The target is the flagellar protein FlbD from Sphingomonadaceae.

Target sequence: MADTLKFVKLKSINGEPLLVNAASVRAVSTIAMAEDEVSVISFTETHELVVGSKVPEVLEAIEAATRI

Starting antibody Fv, numbered sequentially along each chain: VH: QITLKESGPTLVKPTQTLTLTCTFSGFSLSSVRSEVSWIRQPPGKALEWLASILPENYTKNNPSLKSRLTVTKDTSKNQVVLTMTNMDPVDTATYYCARSYLGTTSSIAYQIWGQGTLVTVSS VL: DIQMTQSPSSLSTSVGDRVTITCRASQDISNYFAWYQQKPGKAPKLLIYAATNLYSGVASRFSGSGSGTDFTFTISSLQPEDVATYFCQQNKYVPLTFGQGTKLEIK

Computed backbone of the complex, before any changes:
Amino acid sequence: MADTLKFVKLKSINGEPLLVNAASVRAVSTIAMAEDEVSVISFTETHELVVGSKVPEVLEAIEAATRI
Amino acid sequence: QITLKESGPTLVKPTQTLTLTCTFSGFSLSSVRSEVSWIRQPPGKALEWLASILPENYTKNNPSLKSRLTVTKDTSKNQVVLTMTNMDPVDTATYYCARSYLGTTSSIAYQIWGQGTLVTVSS
Amino acid sequence: DIQMTQSPSSLSTSVGDRVTITCRASQDISNYFAWYQQKPGKAPKLLIYAATNLYSGVASRFSGSGSGTDFTFTISSLQPEDVATYFCQQNKYVPLTFGQGTKLEIK
């Protein structure tokens, strides 16, 4: 996996900053709401986080943060 | 089993403020995948969406009701509260709370509804 | 606001008949669309979500089709317990809006 901790800077649905441990991300999927499309990051089956950006932006940020 | 129960006054005078509480059983309001909404139905008429509360207390209100509506969530009591100011006889309706699970593929409609409470606005 | 127009407003038909109800959205809502059943004195009950998907526990005689602006709800063979009012709903745009309802009765 990663030899160092890699944190991804993202924003919540309300625009607040979030730091996410990239190594802990299990899945990223879409939530479609009225007038909004956002993402949910799953860490475990019961631990999830709603993020204010769309899946492509989240995946790009994770990919960038996990490069050596 | 998940249930929702509306509680509050059944008779309100014009100009008064209505406060309704939706109490949840069988799940926690701290779930990031819950949307809770207030929806009303005047007698014999269509359902009208009032407001929704989403994760992080993100709210959406029906623009036709402007600032008359406030929706708050108390996760420690498993309650969502609707406050509606300046009640008028045209606001007489059955008020429902309803929950939608925020799914991974598309918006899912309201799967779980409370029984509803009739609120009459009359002198 | 998105107007949801149902047709017909009421319908009376026989047990075993095919029932068709339509709903038109005033603009494109893709598949952000649902059908509900409501019996007198009761809360609505979800039947179909995302225009075509049968909700868990709902009888297979119920179905939905359509996308965009034109949506159709069908009961393949009407049963006595299907007497109710049926509503459509869009959930793509704020305010979320419902159709005026179709009252279904048995002759």
């Amino acid at each position: 996996m990663a030899d160092t901790l890699k944190f991804v800077k993202l924003k919540s649905i309300n625009g607040e900053p979030l730091l996410v441990n990239a190594a802990s991300v299990r899945a990223v999927s879409t939530i479609a709401m009225a007038e909004d499309e956002v993402s949910v990051i799953s860490f475990t089956e019961t631990h999830e986080l709603v993020v204010g950006s769309k899946v492509p932006e989240v995946l790009e940020a994770i990919e960038a943060a996990t490069r050596i | 089993q998940i249930t929702l129960k509306e509680s509050g006054p059944t008779l309100v005078k014009p100009t008064q403020t209505l406060t309704l509480t939706c109490t949840f059983s069988g799940f926690s309001l701290s779930s990031v995948r819950s949307e809770v909404s207030w929806i009303r139905q005047p007698p014999g008429k269509a359902l009208e969406w009032l407001a929704s509360i989403l994760p992080e207390n993100y709210t959406k209100n029906n623009p036709s009701l402007k600032s008359r509506l406030t929706v708050t969530k108390d996760t420690s009591k498993n309650q969502v509260v609707l406050t509606m100011t300046n009640m008028d006889p045209v606001d007489t309706a059955t008020y429902y709370c309803a929950r939608s699970y925020l799914g991974t593929t598309s918006s899912i409609a309201y799967q779980i509804w409370g029984q509803g409470t009739l609120v009459t606005v009359s002198s | 606001d998105i107007q949801m127009t149902q047709s017909p407003s009421s319908l009376s038909t026989s047990v075993g008949d095919r029932v068709t109800i339509t709903c038109r959205a005033s603009q494109d809502i893709s598949n952000y669309f649902a059908w509900y059943q409501q019996k007198p004195g009761k809360a609505p009950k979800l039947l179909i979500y995302a225009a075509t998907n049968l909700y868990s526990g709902v009888a297979s005689r119920f179905s939905g089709s359509g996308s965009g602006t034109d949506f159709t709800f069908t009961i393949s063979s009407l049963q006595p317990e299907d007497v109710a009012t049926y509503f459509c709903q869009q959930n793509k745009y704020v305010p979320l809006t419902f159709g005026q309802g179709t009252k279904l009765e048995i002759k």

Every structure and outcome here is a computed prediction, and none is a laboratory measurement.

## Variant 1

Q: Heavy-chain L102, in CDR-H3, rests against target I31 and M33. Is L102->F predicted to weaken or strengthen association relative to the reference, the best design so far, which for now is the starting Fv?

A: It is predicted to weaken it, and the mutation is dropped. The variant has no reliable bound structure, so its contacts are unknown. A rigid aromatic ring may fit this hydrophobic patch less well than the smaller, branched leucine.

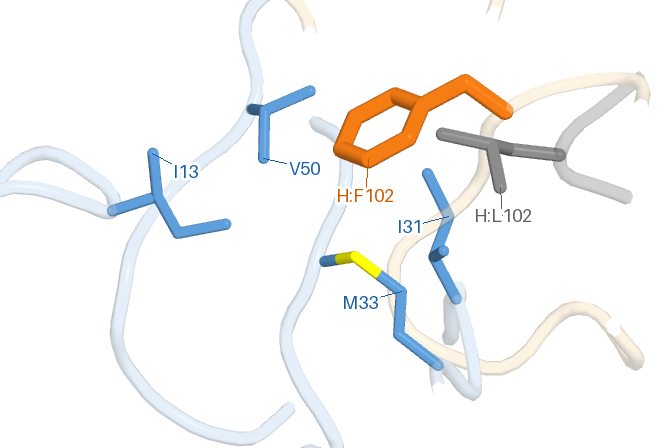
Heavy-chain L102->F is overlaid on the reference pose near target I13, I31, M33 and V50, with the old side chain gray, the new one orange and target residues blue. Dashes in these pictures mark polar contacts in a single prediction; the discussion ignores those that don't recur across predictions.

## Variant 2

Q: Heavy-chain T104, in CDR-H3, only grazes target S29 and T30. Is the T104->S variant predicted to be worse at binding than the reference?

A: No, it is predicted to be better, and it becomes the reference. S104 makes a backbone-to-backbone hydrogen bond with target T30. Serine keeps the hydroxyl but lacks threonine's methyl group, which may let the loop settle closer to this target strand.

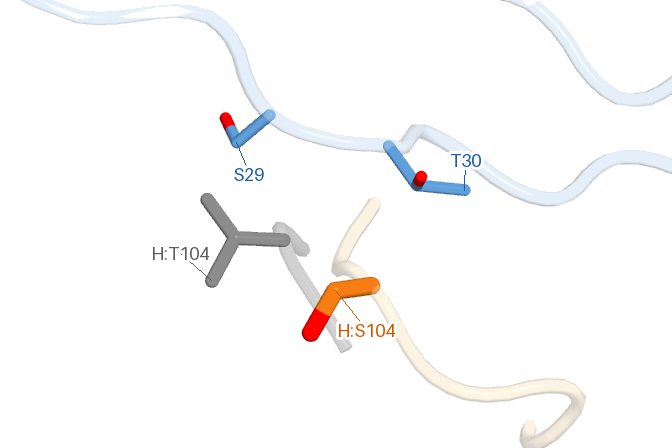
Heavy-chain T104->S is shown beside target S29 and T30.

## Variant 3

Q: Heavy-chain R33, in CDR-H1, forms a salt bridge with target E48, while light-chain Y93, in CDR-L3, brushes target E35. Could you tell me whether heavy-chain R33->F / light-chain Y93->R is expected to make a weaker binder?

A: Yes, a far weaker one in the prediction, so the reference stays. No trustworthy pose emerges. Phenylalanine cannot form the salt bridge, which is a plausible cause, but the effects of the two mutations cannot be separated.

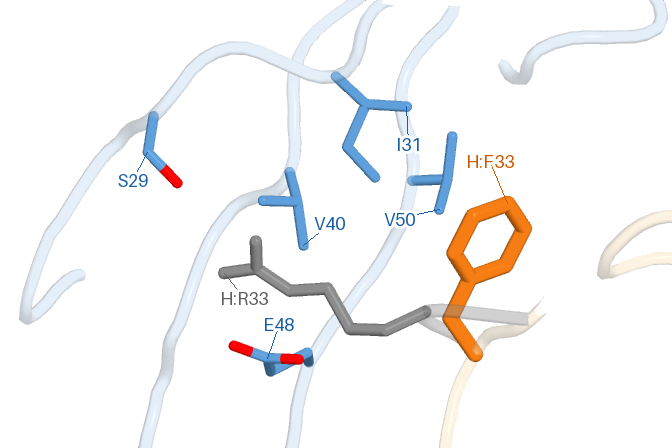
Heavy-chain R33->F is overlaid on the reference pose among target S29, I31, V40, E48 and V50.

## Variant 4

Q: Heavy-chain Y58, in CDR-H2, lies against target I13, heavy-chain I108 has no lasting target contact, and light-chain Y93 skims target E35. Where does heavy-chain Y58->V / heavy-chain I108->M / light-chain Y93->K land relative to the reference?

A: Far below it in predicted binding, and all three mutations are discarded. The binder cannot be placed with confidence. Valine may be too short to cover target I13, though this variant and the previous one both put a positive charge at light-chain position 93, which could also matter.

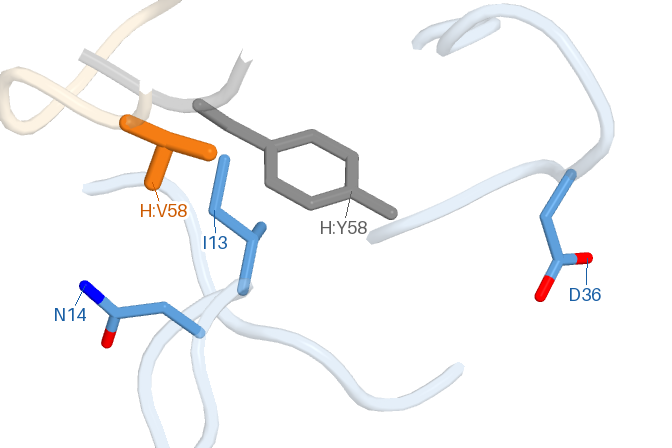
Heavy-chain Y58->V is shown with target I13, N14 and D36.

## Variant 5

Q: Heavy-chain R33->Q changes only the arginine that pairs with target E48. Does it help or hurt predicted binding?

A: It hurts greatly, and R33 stays. No dependable complex is modelled. Glutamine can donate hydrogen bonds but is shorter and uncharged, so this single mutation suggests that arginine's charge, reach or both are needed opposite target E48.

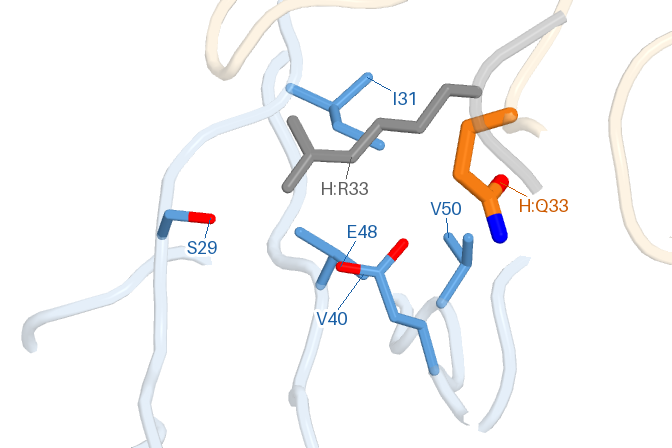
Heavy-chain R33->Q is placed on the reference pose near target S29, I31, V40, E48 and V50.

## Variant 6

Q: In the current reference, heavy-chain L102 leans on target I31. Which tag fits the predicted binding of L102->G: better, worse or tie?

A: Worse, by a wide margin, so leucine is retained. The bound arrangement is uncertain. Glycine removes the hydrophobic side chain and tends to loosen a loop. Since phenylalanine also loses here, the site appears to prefer a medium-sized aliphatic residue.

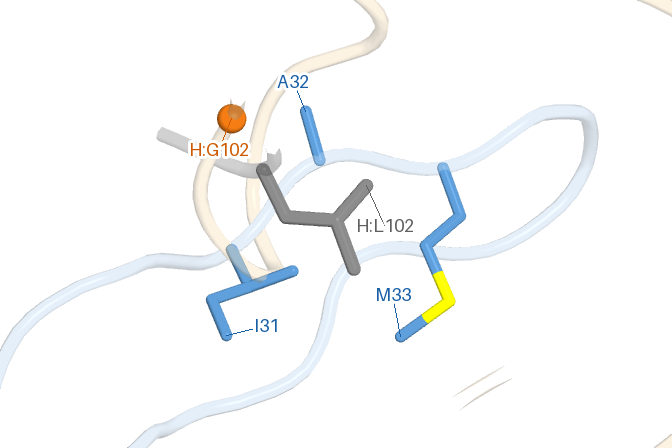
Heavy-chain L102->G is overlaid on the reference pose beside target I31, A32 and M33.

## Variant 7

Q: Heavy-chain R33 pairs with target E48, heavy-chain P55 in CDR-H2 sits against target V50, and heavy-chain L102 meets target I31. Is R33->Y / P55->W / L102->Y predicted to weaken or strengthen association?

A: It is predicted to weaken it sharply, and the reference is unchanged. There is no reliable pose to inspect. Losing the salt bridge and crowding the interface with aromatic rings could both contribute, and no single mutation can be blamed.

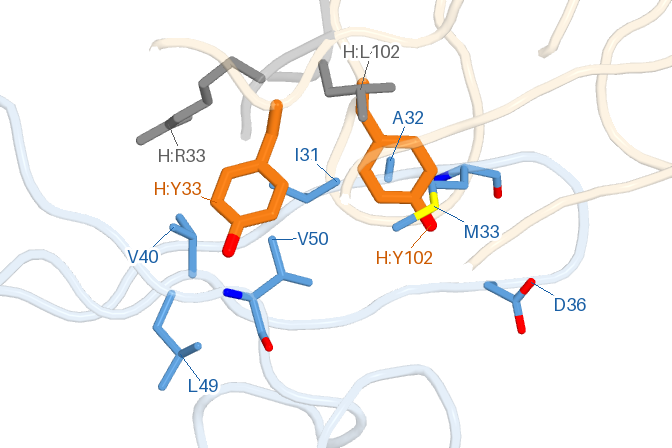
Heavy-chain R33->Y / L102->Y is placed on the reference pose with target I31, A32, M33, D36, V40, L49 and V50.

## Variant 8

Q: Light-chain K92, in CDR-L3, shares a backbone hydrogen bond with target E35, and heavy-chain R33 bridges to target E48. Is heavy-chain R33->Y / light-chain K92->P expected to bind worse than the reference?

A: Yes, far worse by prediction, and neither mutation is kept. The binder's placement is unresolved. Tyrosine lacks arginine's charge, while proline has no backbone NH and restricts loop shape, so either change could be responsible.

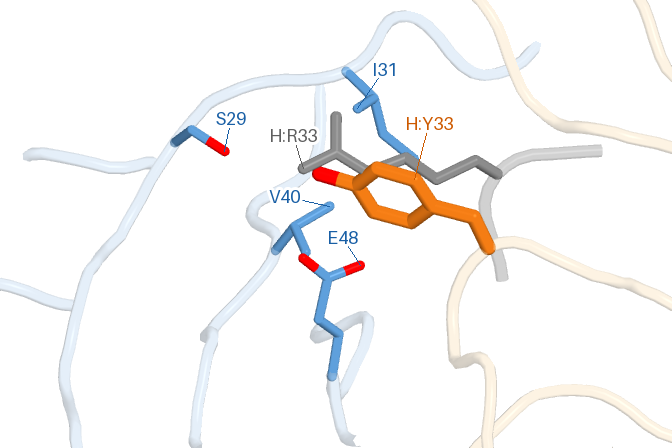
Heavy-chain R33->Y is shown with target S29, I31, V40 and E48.

## Variant 9

Q: Light-chain K92 contacts target E35 backbone to backbone. Might you tell me whether K92->E alone makes a weaker binder in the prediction?

A: Yes, it is predicted to be much weaker, so lysine stays. No convincing pose is found. The old contact does not explain this, because glutamate can make the same backbone bond. One possibility is that the reversed charge is repelled by the target's acidic stretch of E35, D36 and E37.

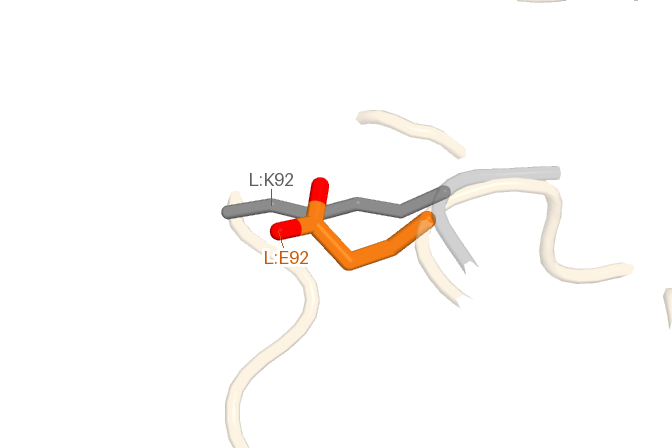
Light-chain K92->E is overlaid on the reference pose, with no target residue near enough to be drawn.

## Variant 10

Q: Heavy-chain R33->E / L102->Y replaces the salt-bridge partner of target E48 and the leucine against target I31. Where does it land relative to the reference?

A: Far below it in computed binding, and it is set aside. Its contacts cannot be read reliably. Glutamate would face target E48 with a like charge, and tyrosine adds a ring where phenylalanine fares poorly. Both are plausible costs, but their shares are unknown.

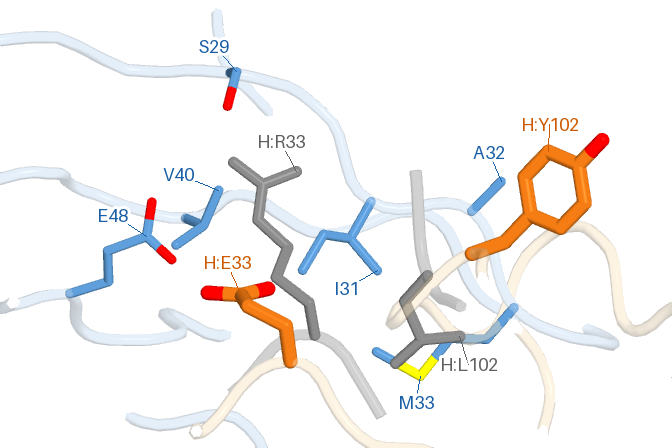
Heavy-chain R33->E / L102->Y is placed on the reference pose near target S29, I31, A32, M33, V40 and E48.

## Variant 11

Q: Heavy-chain L54, in CDR-H2, nestles against target M33. Does L54->F help or hurt predicted binding?

A: It helps, and this variant becomes the reference. F54 still meets target M33, and the surrounding contacts shift. Heavy-chain Y58 now touches target M33 and hydrogen-bonds to target D36, while heavy-chain R33 gains contact with target V40. Hydrogen bonds to the target backbone are lost from heavy-chain K60 to A34, heavy-chain G103 to A32, and light-chain K92 to E35. Aromatic rings often pair well with methionine, so better enclosure of target M33 may outweigh those losses.

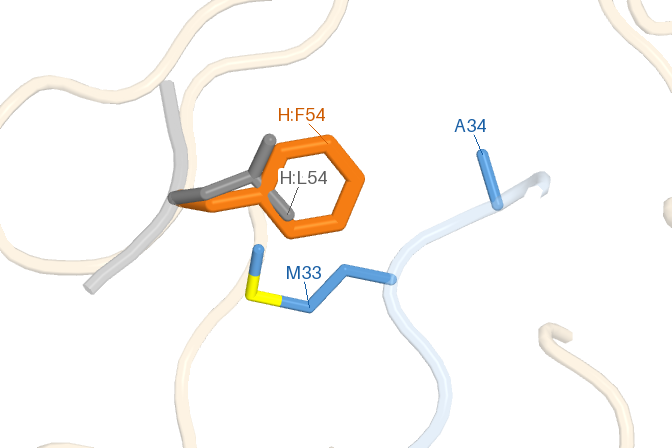
Heavy-chain L54->F is shown beside target M33 and A34.

## Variant 12

Q: Heavy-chain G103, in CDR-H3, makes only glancing contact with target T30, I31 and A32. How would you tag the predicted binding of G103->Y: better, worse or tie?

A: Tie, so the reference keeps glycine. Y103 merely brushes target T30 and I31, and heavy-chain P55 loses its contact with target V50. The position seems to have room for a ring without offering it much to grip.

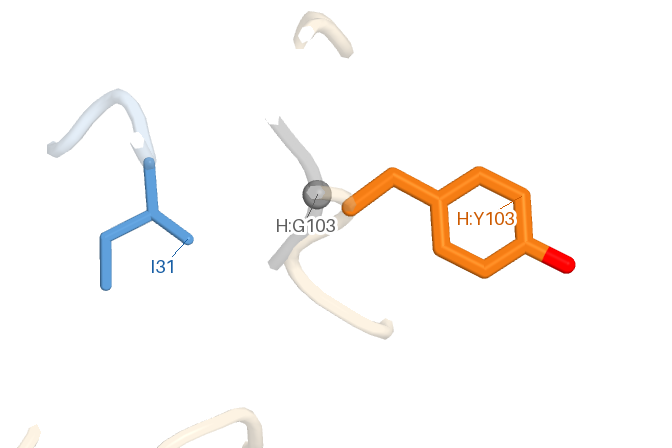
Heavy-chain G103->Y is shown beside target I31.

## Variant 13

Q: Heavy-chain P55 rests on target V50, heavy-chain G103 grazes target T30, I31 and A32, and heavy-chain S107 has no persistent target contact. Is P55->V / G103->Y / S107->P predicted to weaken or strengthen association?

A: It is predicted to strengthen it, and all three mutations enter the reference. V55 keeps the contact with target V50, Y103 skims target I31, and P107 makes no lasting contact. Heavy-chain V32 now reaches target L49, heavy-chain S104 hydrogen-bonds to target S29, and heavy-chain T105 pairs backbone to backbone with target T30. Heavy-chain E56 gives up some of its hydrogen bonding to target I13 and N14.

Since G103->Y alone ties, the gain probably involves one or both of the other mutations, perhaps through a better alignment of CDR-H3 with the target strand.

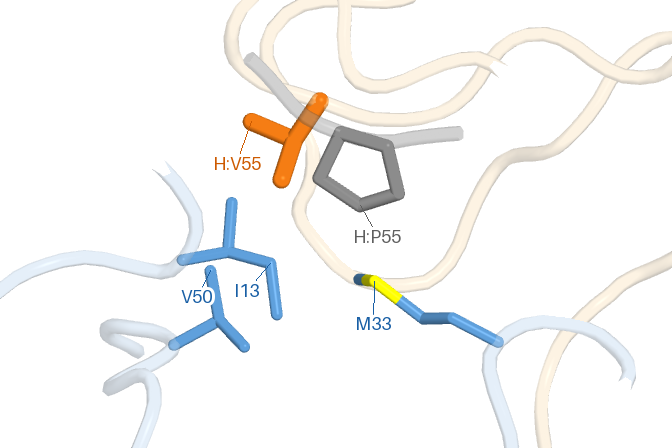
Heavy-chain P55->V is shown with target I13, M33 and V50.

## Variant 14

Q: Heavy-chain T105 holds target T30 through a backbone hydrogen bond, while heavy-chain A109, also in CDR-H3, has no consistent target contact. Is T105->G / A109->G predicted to bind worse than the reference?

A: No, it is predicted to bind better, and it takes over as the reference. G105 preserves the backbone bond, G109 still has no steady partner, and heavy-chain L102 regains contact with target I31. Glycine's wider range of backbone angles may help the loop seat itself, although neither mutation is tested alone.

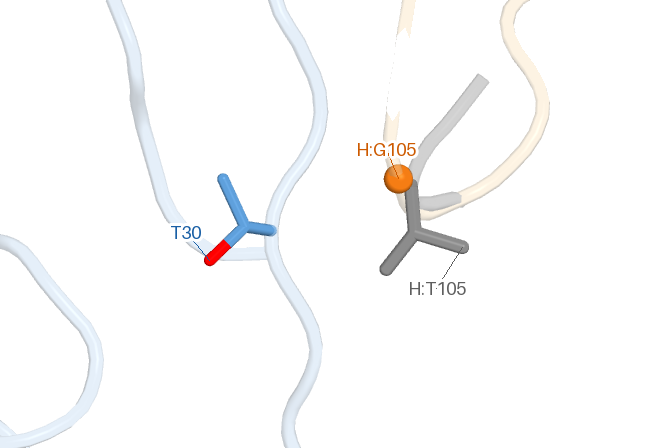
Heavy-chain T105->G is shown beside target T30.

## Variant 15

Q: Heavy-chain F54 now covers target M33 and A34. Could you say whether F54->V is expected to make a weaker binder?

A: Yes, a far weaker one as modelled, so F54 stays. V54 touches target M33 but not A34. Heavy-chain V32 loses target L49, and heavy-chain E56 loses its hydrogen bond to target S12 and its packing against I13. New contacts appear, with heavy-chain R33 hydrogen-bonding to target S29, heavy-chain E35 touching target M33, and heavy-chain N57 touching target N14. Valine probably underfills the space and lets the interface slip, consistent with phenylalanine also outperforming leucine.

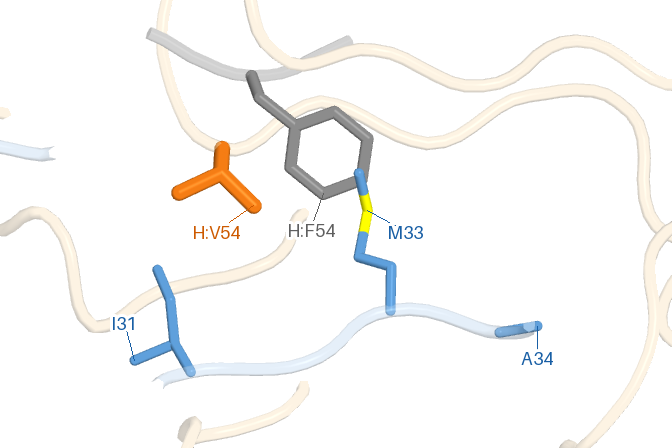
Heavy-chain F54->V is shown with target I31, M33 and A34.

## Variant 16

Q: Heavy-chain E56, in CDR-H2, hydrogen-bonds to target S12, lies against target I13 and bonds through its own backbone to target N14. Where does E56->N land relative to the reference?

A: Below it in predicted binding, and glutamate is kept. N56 retains only the backbone bond to target N14, and heavy-chain L102 loses target M33. Asparagine is probably too short to lie along target I13 and reach S12.

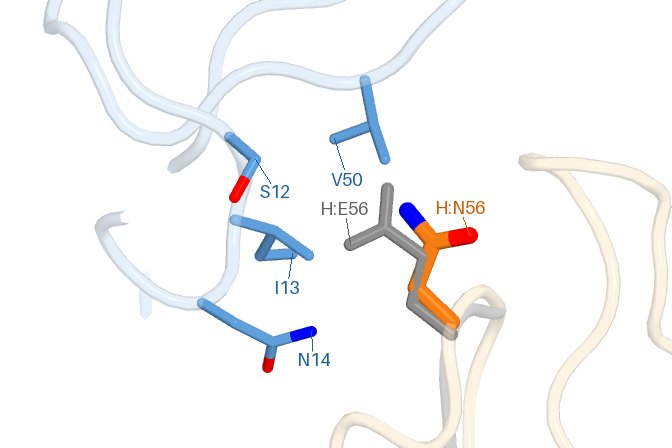
Heavy-chain E56->N is shown with target S12, I13, N14 and V50.

## Variant 17

Q: Heavy-chain E56->R puts a long, positive side chain in place of the glutamate that engages target S12, I13 and N14. Does it help or hurt predicted binding?

A: It hurts, and the reference stands. R56 still lies against target I13, but the hydrogen bonds to target S12 and N14 disappear, and heavy-chain L102 again loses target M33. Taken with the asparagine result, this suggests a need for both reach and a hydrogen-bond acceptor, which glutamate combines.

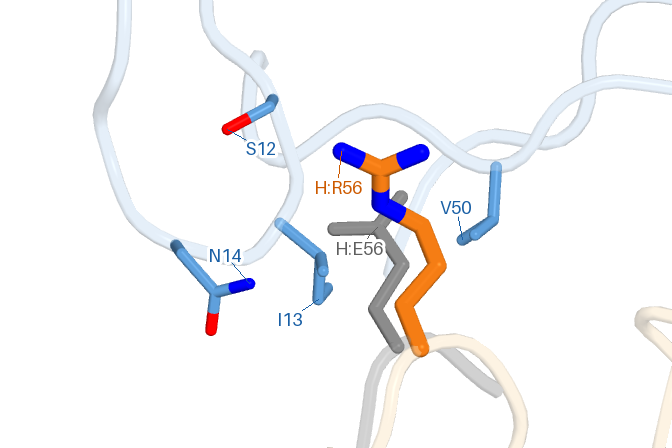
Heavy-chain E56->R is shown with target S12, I13, N14 and V50.

## The resulting design

The best design overall is variant 14, which carries heavy-chain L54->F / P55->V / G103->Y / T104->S / T105->G / S107->P / A109->G and an unchanged light chain. It is predicted to bind far better than the starting Fv, with moderate confidence in the modelled interface.

Final sequence: VH: QITLKESGPTLVKPTQTLTLTCTFSGFSLSSVRSEVSWIRQPPGKALEWLASIFVENYTKNNPSLKSRLTVTKDTSKNQVVLTMTNMDPVDTATYYCARSYLYSGSPIGYQIWGQGTLVTVSS VL: DIQMTQSPSSLSTSVGDRVTITCRASQDISNYFAWYQQKPGKAPKLLIYAATNLYSGVASRFSGSGSGTDFTFTISSLQPEDVATYFCQQNKYVPLTFGQGTKLEIK

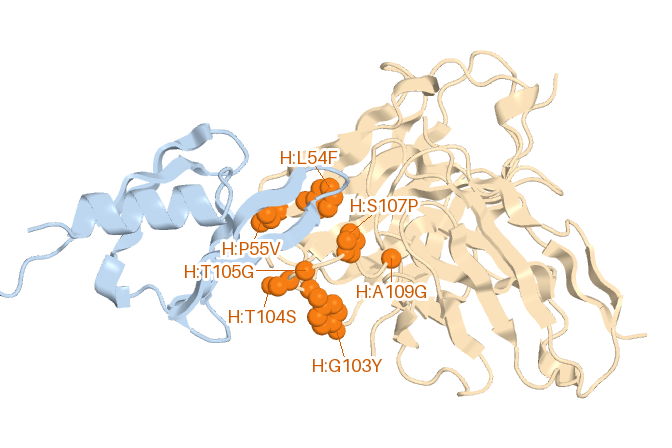
The whole final complex is shown with the target pale blue, the binder pale orange and the side chains that differ from the start as orange spheres.

## What this target wants from a binder

The predictions favor a hydrophobic center around target I31, M33 and A34, served by an aromatic ring at heavy-chain position 54 and a medium-sized aliphatic residue, leucine, at heavy-chain position 102. Heavy-chain Y58 spans target I13 and M33 while hydrogen-bonding to D36, and heavy-chain V32 covers target E48, L49 and V50, though neither is tested by itself.

Around that center, they favor arginine at heavy-chain position 33 for target E48 and glutamate at heavy-chain position 56 for target S12, I13 and N14. Small residues at heavy-chain positions 104 and 105 appear to suit hydrogen bonding to the target strand at S29 and T30. Untested supporting contacts include a salt bridge from heavy-chain K60 to target D36, and hydrogen bonds from light-chain Y32 to target E37 and from the light-chain V94 backbone to target E35.

The predictions argue against removing the charge of heavy-chain R33, shrinking heavy-chain F54, replacing heavy-chain L102 with glycine or an aromatic residue, exchanging heavy-chain E56 for asparagine or arginine, and making light-chain K92 acidic.